Researcher: The binder covers an exposed strand, with its neighbouring loops and helices, on 3-deoxy-D-manno-octulosonate 8-phosphate phosphatase from Ignavibacteria.

The target sequence is: MKNELLKILSDVKLFLFDLDGVLIHNEDLTDSQTKLVIEEIKNFSNELSVLGLKFGIVTARNKDELITELEKSGNIILIHSTLEKVNAVTELLDRLKLNFSNVFYAGDEVLDLPLLSKVGFSASPSWAKRDVKRSVKYIFKGNNIKSILSELLDALKNIRN

The starting minibinder, of 63 residues, is: MTYREKADAFLVKNYGDVESFELLSIEDDPEREKGKALYEFKKDGSEYLIVKSGDDLSIIYLN

This is the structural model for those sequences.
Amino acid sequence: MKNELLKILSDVKLFLFDLDGVLIHNEDLTDSQTKLVIEEIKNFSNELSVLGLKFGIVTARNKDELITELEKSGNIILIHSTLEKVNAVTELLDRLKLNFSNVFYAGDEVLDLPLLSKVGFSASPSWAKRDVKRSVKYIFKGNNIKSILSELLDALKNIRN
Amino acid sequence: MTYREKADAFLVKNYGDVESFELLSIEDDPEREKGKALYEFKKDGSEYLIVKSGDDLSIIYLN
């Protein structure tokens, strides 16, 4: 990650991710695959918490078994049932007393473009829509959730050293 | 249907009831800007904000 991006990342306090197409890439996950994804998300949230950083998910998905399990983690902020992500995140930021400059967001679809355009650090996975990849500050190199989250954690630990 | 009635129905739809949620605050103005919290609830130590999302509602779980 370039030094200019590391400077922007150093101002981030809230790490937001879209769920579908970012944190989960396959809609037909088995129960065991779903448990592995949930565990990877929980581990990442715990790593951020150790660094004094907040983690959340912003999804248009309605509440289901996956969101229910994520709520039980106890340290994941969840915004669900929303198609107007900027509005929902704006209310969250007011509650946390943060600005959009303090926000990282990773998205993959055209629906994400309004929020991606407002956040201080915008990112996408490599499999995101072309219009999304062209609009973000950073495209993750990894091809799965574990590699994407590790890539981000490595950057965060580099800043703190 | 009032926004309070919509919020209660939304809690039933997503969480199965409304009676286990403690209402903390109300900002019930139908002319409010999108994304502003309409209702703040608490359940089991967790906070929930129900906000306007177009013609529908969405929720922020703050844990």
């Amino acid at each position: 990650m370039k030094n200019e991006l590391l400077k922007i990342l150093s101002d981030v306090k809230l790490f937001l991710f879209d769920l579908d197409g970012v944190l989960i890439h396959n809609e037909d996950l088995t129960d065991s695959q779903t448990k592995l994804v949930i565990e990877e998300i929980k581990n990442f949230s715990n790593e951020l918490s150790v660094l004094g950083l907040k983690f959340g998910i912003v999804t248009a998905r309605n509440k289901d078994e996956l969101i229910t399990e994520l709520e039980k983690s106890g340290n994941i902020i969840l915004i669900h049932s929303t198609l107007e992500k900027v509005n929902a995140v704006t209310e969250l930021l007011d509650r946390l007393k943060l600005n959009f400059s303090n926000v990282f967001y990773a998205g993959d679809e055209v629906l994400d473009l309004p929020l991606l355009s407002k956040v201080g650090f915008s990112a996408s996975p490599s499999w995101a829509k072309r219009d999304v990849k062209r609009s973000v500050k950073y495209i993750f190199k990894g091809n799965n959730i574990k590699s994407i989250l590790s890539e981000l954690l490595d950057a965060l630990k580099n800043i703190r050293n | 249907m009032t926004y309070r009635e919509k919020a209660d129905a939304f809690l039933v739809k997503n969480y199965g009831d409304v009676e286990s949620f403690e209402l903390l605050s109300i900002e019930d103005d139908p002319e409010r800007e999108k994304g502003k919290a309409l209702y703040e609830f608490k359940k089991d130590g967790s906070e929930y904000l129900i906000v306007k999302s177009g013609d529908d509602l969405s929720i922020i779980y703050l844990n």

Modeller: All structures and binding effects here are computed, with nothing measured. Each step is compared with the parent sequence, the best design so far.

Researcher: In the binder, Gly35 on strand 2 has no steady target contact, and Ser58 on strand 4 rests against target Thr82. Does Gly35→Tyr + Ser58→Thr make the binder less effective?

Modeller: Yes, it is predicted to be less effective. The variant cannot be placed reliably, so contacts do not show which edit is responsible.

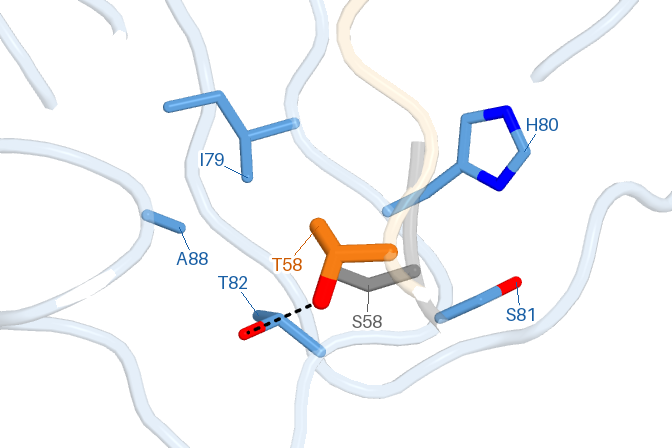
Ser58→Thr is shown with the old side chain gray, the new one orange, and target Ile79, His80, Ser81, Thr82 and Ala88 blue. Dashes in these pictures mark polar contacts in a single prediction; the text counts only contacts that most of the models share.

Researcher: Tyr15, on the binder's helix, lies against target Lys63 and Glu71 and hydrogen-bonds to Glu71 and His80. Binder Lys36 touches target Glu91. Is Tyr15→Gln + Lys36→Tyr an improvement or a regression?

Modeller: A large predicted regression, with no dependable pose. Glutamine probably cannot match the ring's packing and reach, though losing the positive charge near target Glu91 may also matter.

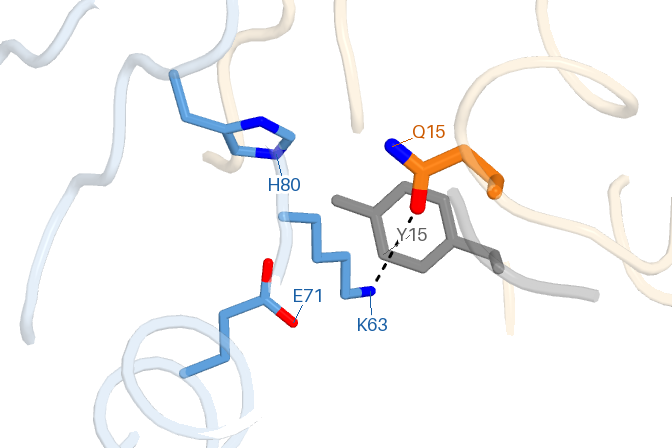
Tyr15→Gln is shown with target Lys63, Glu71 and His80.

Researcher: Binder Ile59 and Tyr61, on strand 4, pair backbones with target His80 and Leu78 and pack against them. Tyr61 also touches target Glu71 and hydrogen-bonds to its backbone. Would ordering Ile59→Phe + Tyr61→Trp give me a better binder?

Modeller: No, a worse one is expected, and its placement is uncertain. Larger rings may crowd the paired strands, and tryptophan lacks tyrosine's hydroxyl.

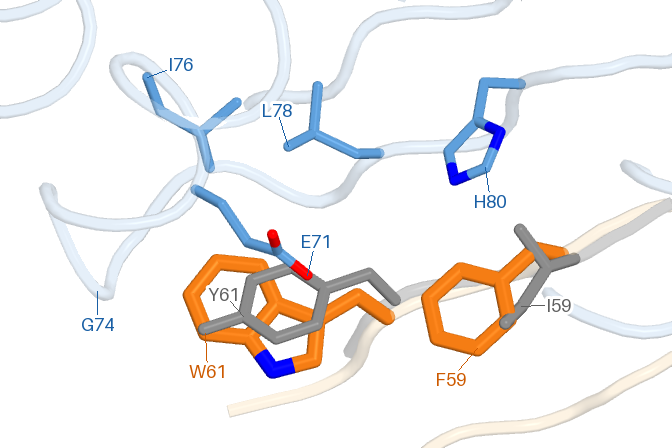
Ile59→Phe + Tyr61→Trp is shown with target Glu71, Leu78 and His80.

Researcher: Binder Leu49, on strand 3, leans on target Arg95, while the binder's terminal Asn63 grazes target Gly74, Asn75 and Ile76. True or false: Leu49→Phe + Asn63→Gln changes binding very little.

Modeller: True, as modelled, so the parent sequence stays. Phe49 still meets Arg95, and Gln63 touches Gly74 and hydrogen-bonds to Asn75's backbone. Binder Leu62 settles against target Ile77 and Leu92. These extra contacts apparently add little.

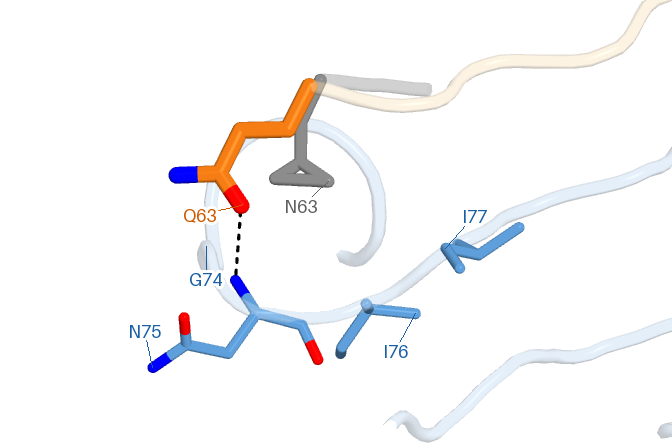
Asn63→Gln is shown with target Gly74, Asn75, Ile76 and Ile77.

Researcher: In the binder's loops, Gly54 has no steady contact and Leu62 brushes target Ile77, Leu92 and Arg95. Does Gly54→Lys + Leu62→Glu bind less well than the parent sequence?

Modeller: Yes, far less well in the prediction, with no trustworthy pose. A carboxylate may sit poorly beside the hydrophobic Ile77 and Leu92, or the loop may need glycine's flexibility.

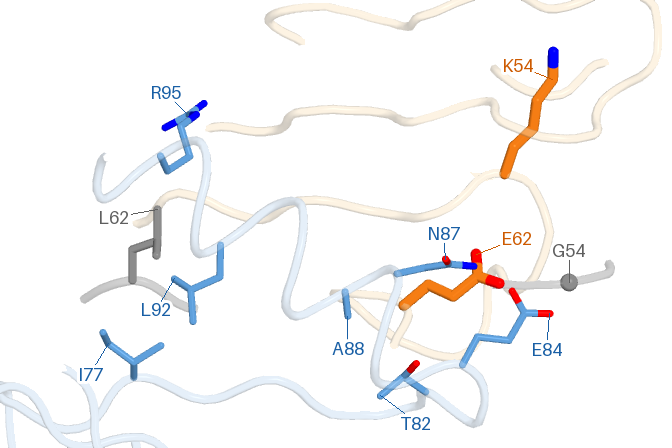
Gly54→Lys + Leu62→Glu is overlaid on the parent's pose, with target Ile77, Glu84, Asn87, Leu92 and Arg95.

Researcher: Binder Lys13, on the helix, and Ala37, on strand 2, make no lasting target contact. Does Lys13→Arg + Ala37→Arg render the binder less effective?

Modeller: No, it is computed to be about equally effective, and is not kept. Neither arginine engages the target. Binder Asn14 now hydrogen-bonds to target Lys63's backbone, in place of a bond from its own backbone.

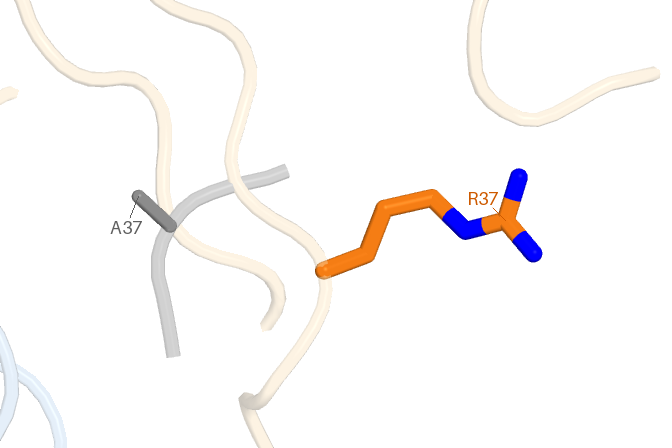
Ala37→Arg is shown with no target residue close enough to draw.

Researcher: Binder Ile59 pairs with and lies against target His80, whereas binder Gly35 has no steady partner. Is Gly35→Lys + Ile59→Gln an improvement or a regression?

Modeller: A large predicted regression, without a reliable pose. Glutamine may support the strand less well than branched, hydrophobic isoleucine, but replacing Gly35 could also be costly.

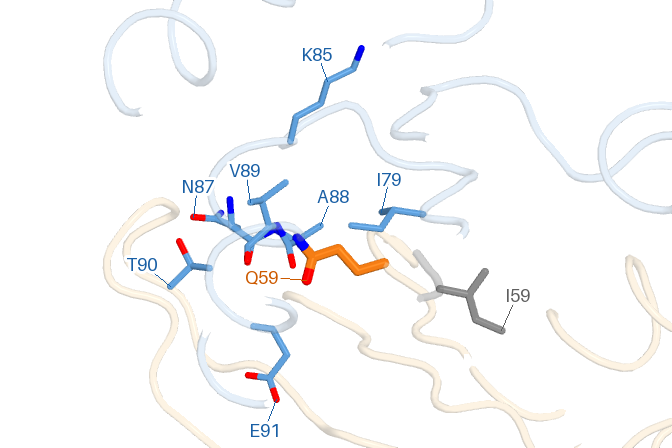
Ile59→Gln is overlaid on the parent's pose, with target Ile79, Asn87, Ala88 and Glu91.

Researcher: Binder Lys6, on the helix, and Val18, in a loop, have no steady target contact. Would ordering Lys6→Glu + Val18→Ala give me a better binder?

Modeller: Yes, a better binder is predicted, and it becomes the parent sequence. Neither new residue engages the target. Binder Asn14 switches its hydrogen bond just as in the neutral arginine step, so contacts do not explain the gain.

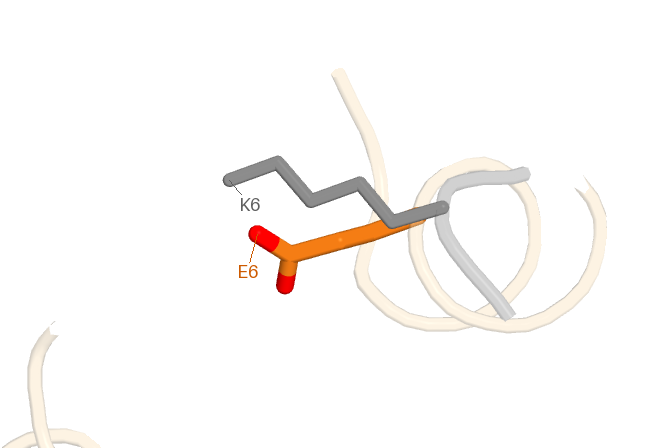
Lys6→Glu is shown with no target residue close enough to draw.

Researcher: Binder Leu49 now only grazes target Arg95, and binder Ile59 still pairs with target His80. True or false: Leu49→Ala + Ile59→Trp changes binding very little.

Modeller: False; predicted binding deteriorates sharply, and the pose is unresolved. Tryptophan may be too bulky beside His80, while alanine may leave a gap on the binder's sheet.

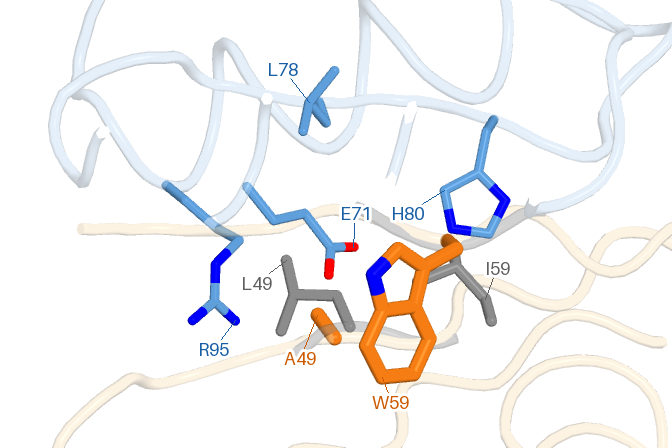
Leu49→Ala + Ile59→Trp is shown with target Glu71, Leu78, His80 and Arg95.

Researcher: Binder Glu27 and Tyr39, on strands 1 and 2, lack steady target contacts. Does Glu27→Lys + Tyr39→Glu bind less well?

Modeller: Yes, less well as modelled, even though Lys27 gains a salt bridge to target Asp94. Glu39 does not engage the target, so losing the tyrosine may weaken the binder's own fold.

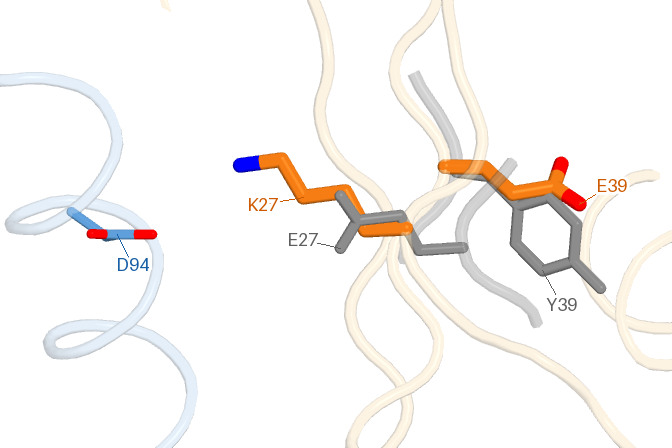
Glu27→Lys + Tyr39→Glu is shown with target Asp94.

Researcher: On binder strand 4, Leu57 skims target Ser81 and Ile59 pairs with target His80. Does Leu57→Glu + Ile59→Asp make the binder less effective?

Modeller: Yes, far less effective by prediction, with no dependable placement. Swapping hydrophobic side chains for acids probably destabilizes the pairing strand, and aspartate is a poor strand former.

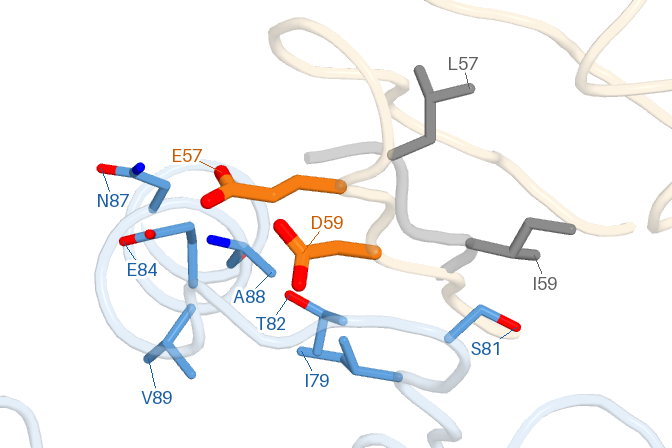
Leu57→Glu + Ile59→Asp is overlaid on the parent's pose, with target Ile79, Ser81, Thr82 and Glu84.

Researcher: Binder Asp56, on strand 4, sits against target Glu84, while binder Tyr39 has no steady contact. Is Tyr39→Glu + Asp56→Asn an improvement or a regression?

Modeller: A predicted regression. Asn56 hydrogen-bonds to the backbone of target Ser81 and Leu83 and touches Thr82 and Leu83, and binder Ser53 meets target Glu84. However, binder Glu27 comes near the like-charged target Glu91. Tyr39→Glu is the likelier culprit, since it recurs from an earlier loss.

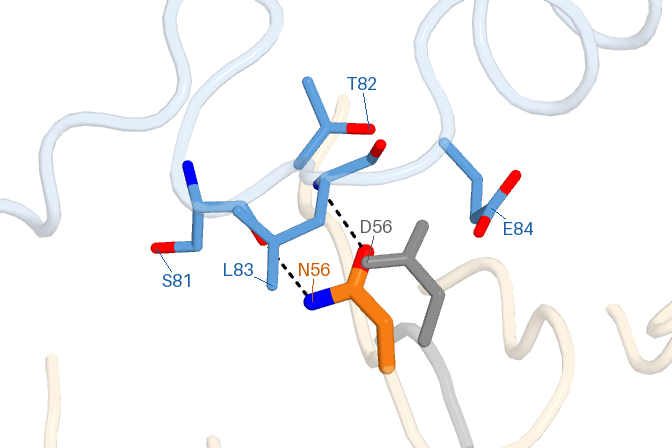
Asp56→Asn is shown with target Ser81, Thr82, Leu83 and Glu84.

Researcher: Phe10, on the binder's helix, rests on target Ser81, which binder Leu57 only brushes. Would ordering Phe10→Tyr + Leu57→His give me a better binder?

Modeller: No, a much worse one is expected, with no reliable pose. Both edits add polarity, which may disturb hydrophobic packing between the binder's helix and sheet.

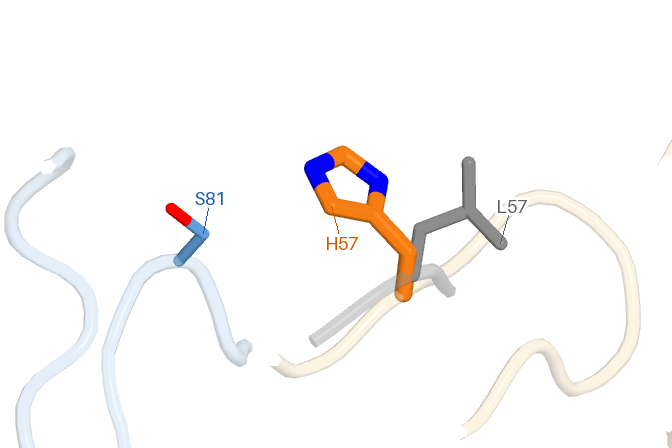
Leu57→His is shown with target Ser81.

Researcher: Binder Ile50, on strand 3, has no steady target contact, and binder Asp56 adjoins target Glu84. True or false: Ile50→Val + Asp56→Asn changes binding very little.

Modeller: False; predicted binding improves greatly, making this the parent sequence. Asn56 again hydrogen-bonds to the backbone of target Ser81 and Leu83. Binder Ser53 meets target Glu84, and binder Lys36 forms a salt bridge with target Glu91. The amide probably relieves repulsion from Glu84 and can donate hydrogen bonds, unlike aspartate. Val50 stays off the interface but may help internally, so neither edit earns sole credit.

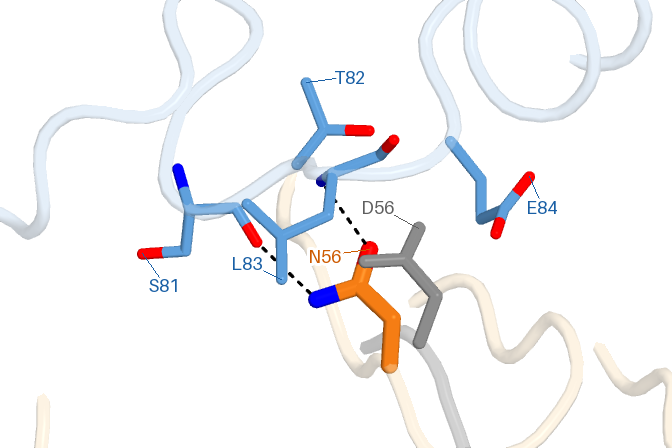
Asp56→Asn is shown beside target Ser81, Thr82, Leu83 and Glu84.

Researcher: Asn14, on the binder's helix, touches target Lys63 and hydrogen-bonds to it through its own backbone. Binder Leu57 grazes target Ser81. Does Asn14→His + Leu57→Phe bind less well?

Modeller: Yes, far less well in the prediction. His14 trades Lys63 for target Asn62, and Phe57 merely skims target Ser81 and Thr82. Binder Phe10 and Ser53 lose their packing, and binder Lys36 its salt bridge. The new rings may shift the binder, and fresh salt bridges to target Glu91 and Arg95 do not appear to compensate.

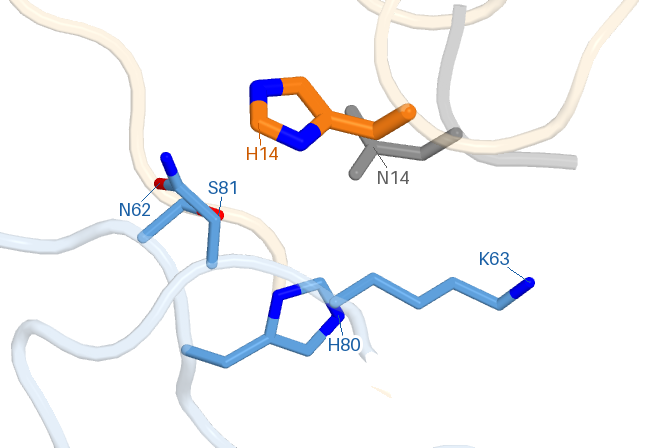
Asn14→His is shown with target Asn62, Lys63, His80 and Ser81.

Researcher: On binder strand 4, Ile59 pairs with target His80, and Ile60 nestles against target Ile79 and Leu92. Does Ile59→Val + Ile60→Val render the binder less effective?

Modeller: No, it is predicted to be about equally effective, so the parent sequence stays. The valines keep those contacts, probably because they too are branched and hydrophobic. Binder Leu49 gains contact with target Glu91, while binder Phe10 leaves target Ser81.

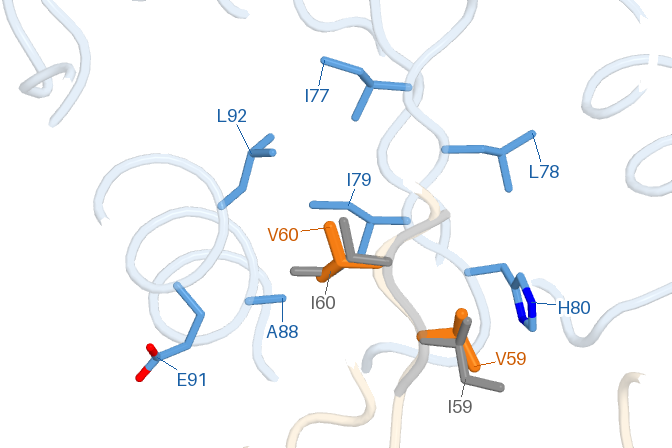
Ile59→Val + Ile60→Val is shown with target Leu78, Ile79, His80 and Leu92.

Researcher: Which design is best overall?

Modeller: The one carrying Lys6→Glu + Val18→Ala + Ile50→Val + Asp56→Asn. It has a confidently modelled interface and is predicted to bind far better than the start.

Its sequence is: MTYREEADAFLVKNYGDAESFELLSIEDDPEREKGKALYEFKKDGSEYLVVKSGDNLSIIYLN

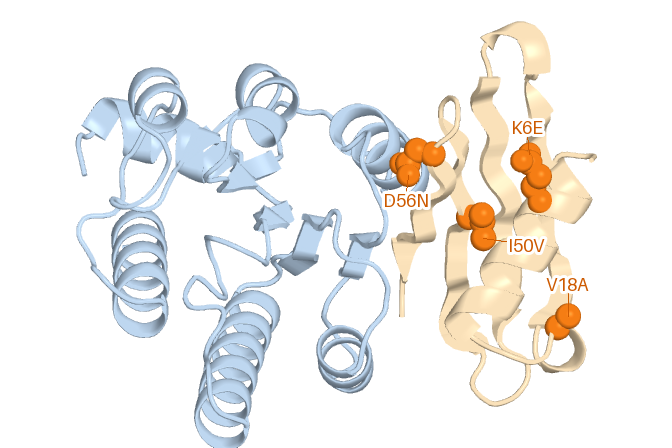
The final complex is shown with the target pale blue, the binder pale orange, and side chains that differ from the start as orange spheres.

Researcher: What does this target want from a binder?

Modeller: The predictions favor a strand whose backbone, at binder positions 59 and 61, pairs with target His80 and Leu78. Isoleucine or valine suits 59 and 60, the latter covering target Ile79 and Leu92. Binder tyrosines at 15 and 61 engage target Glu71, while binder Asn14 holds target Lys63 and binder Phe10 rests on target Ser81. A neutral amide at 56 appears to suit the target's Ser81 to Glu84 loop. Binder Lys36 and Glu47 supply opposite charges to target Glu91 and Arg95.

Because the edits come in pairs, blame is tentative. Still, the predictions disfavor variants with aromatic or polar residues at binder position 59 or glutamate at 39 or 62. They also argue against replacing binder Gly35 or Leu57, however little these touch the target.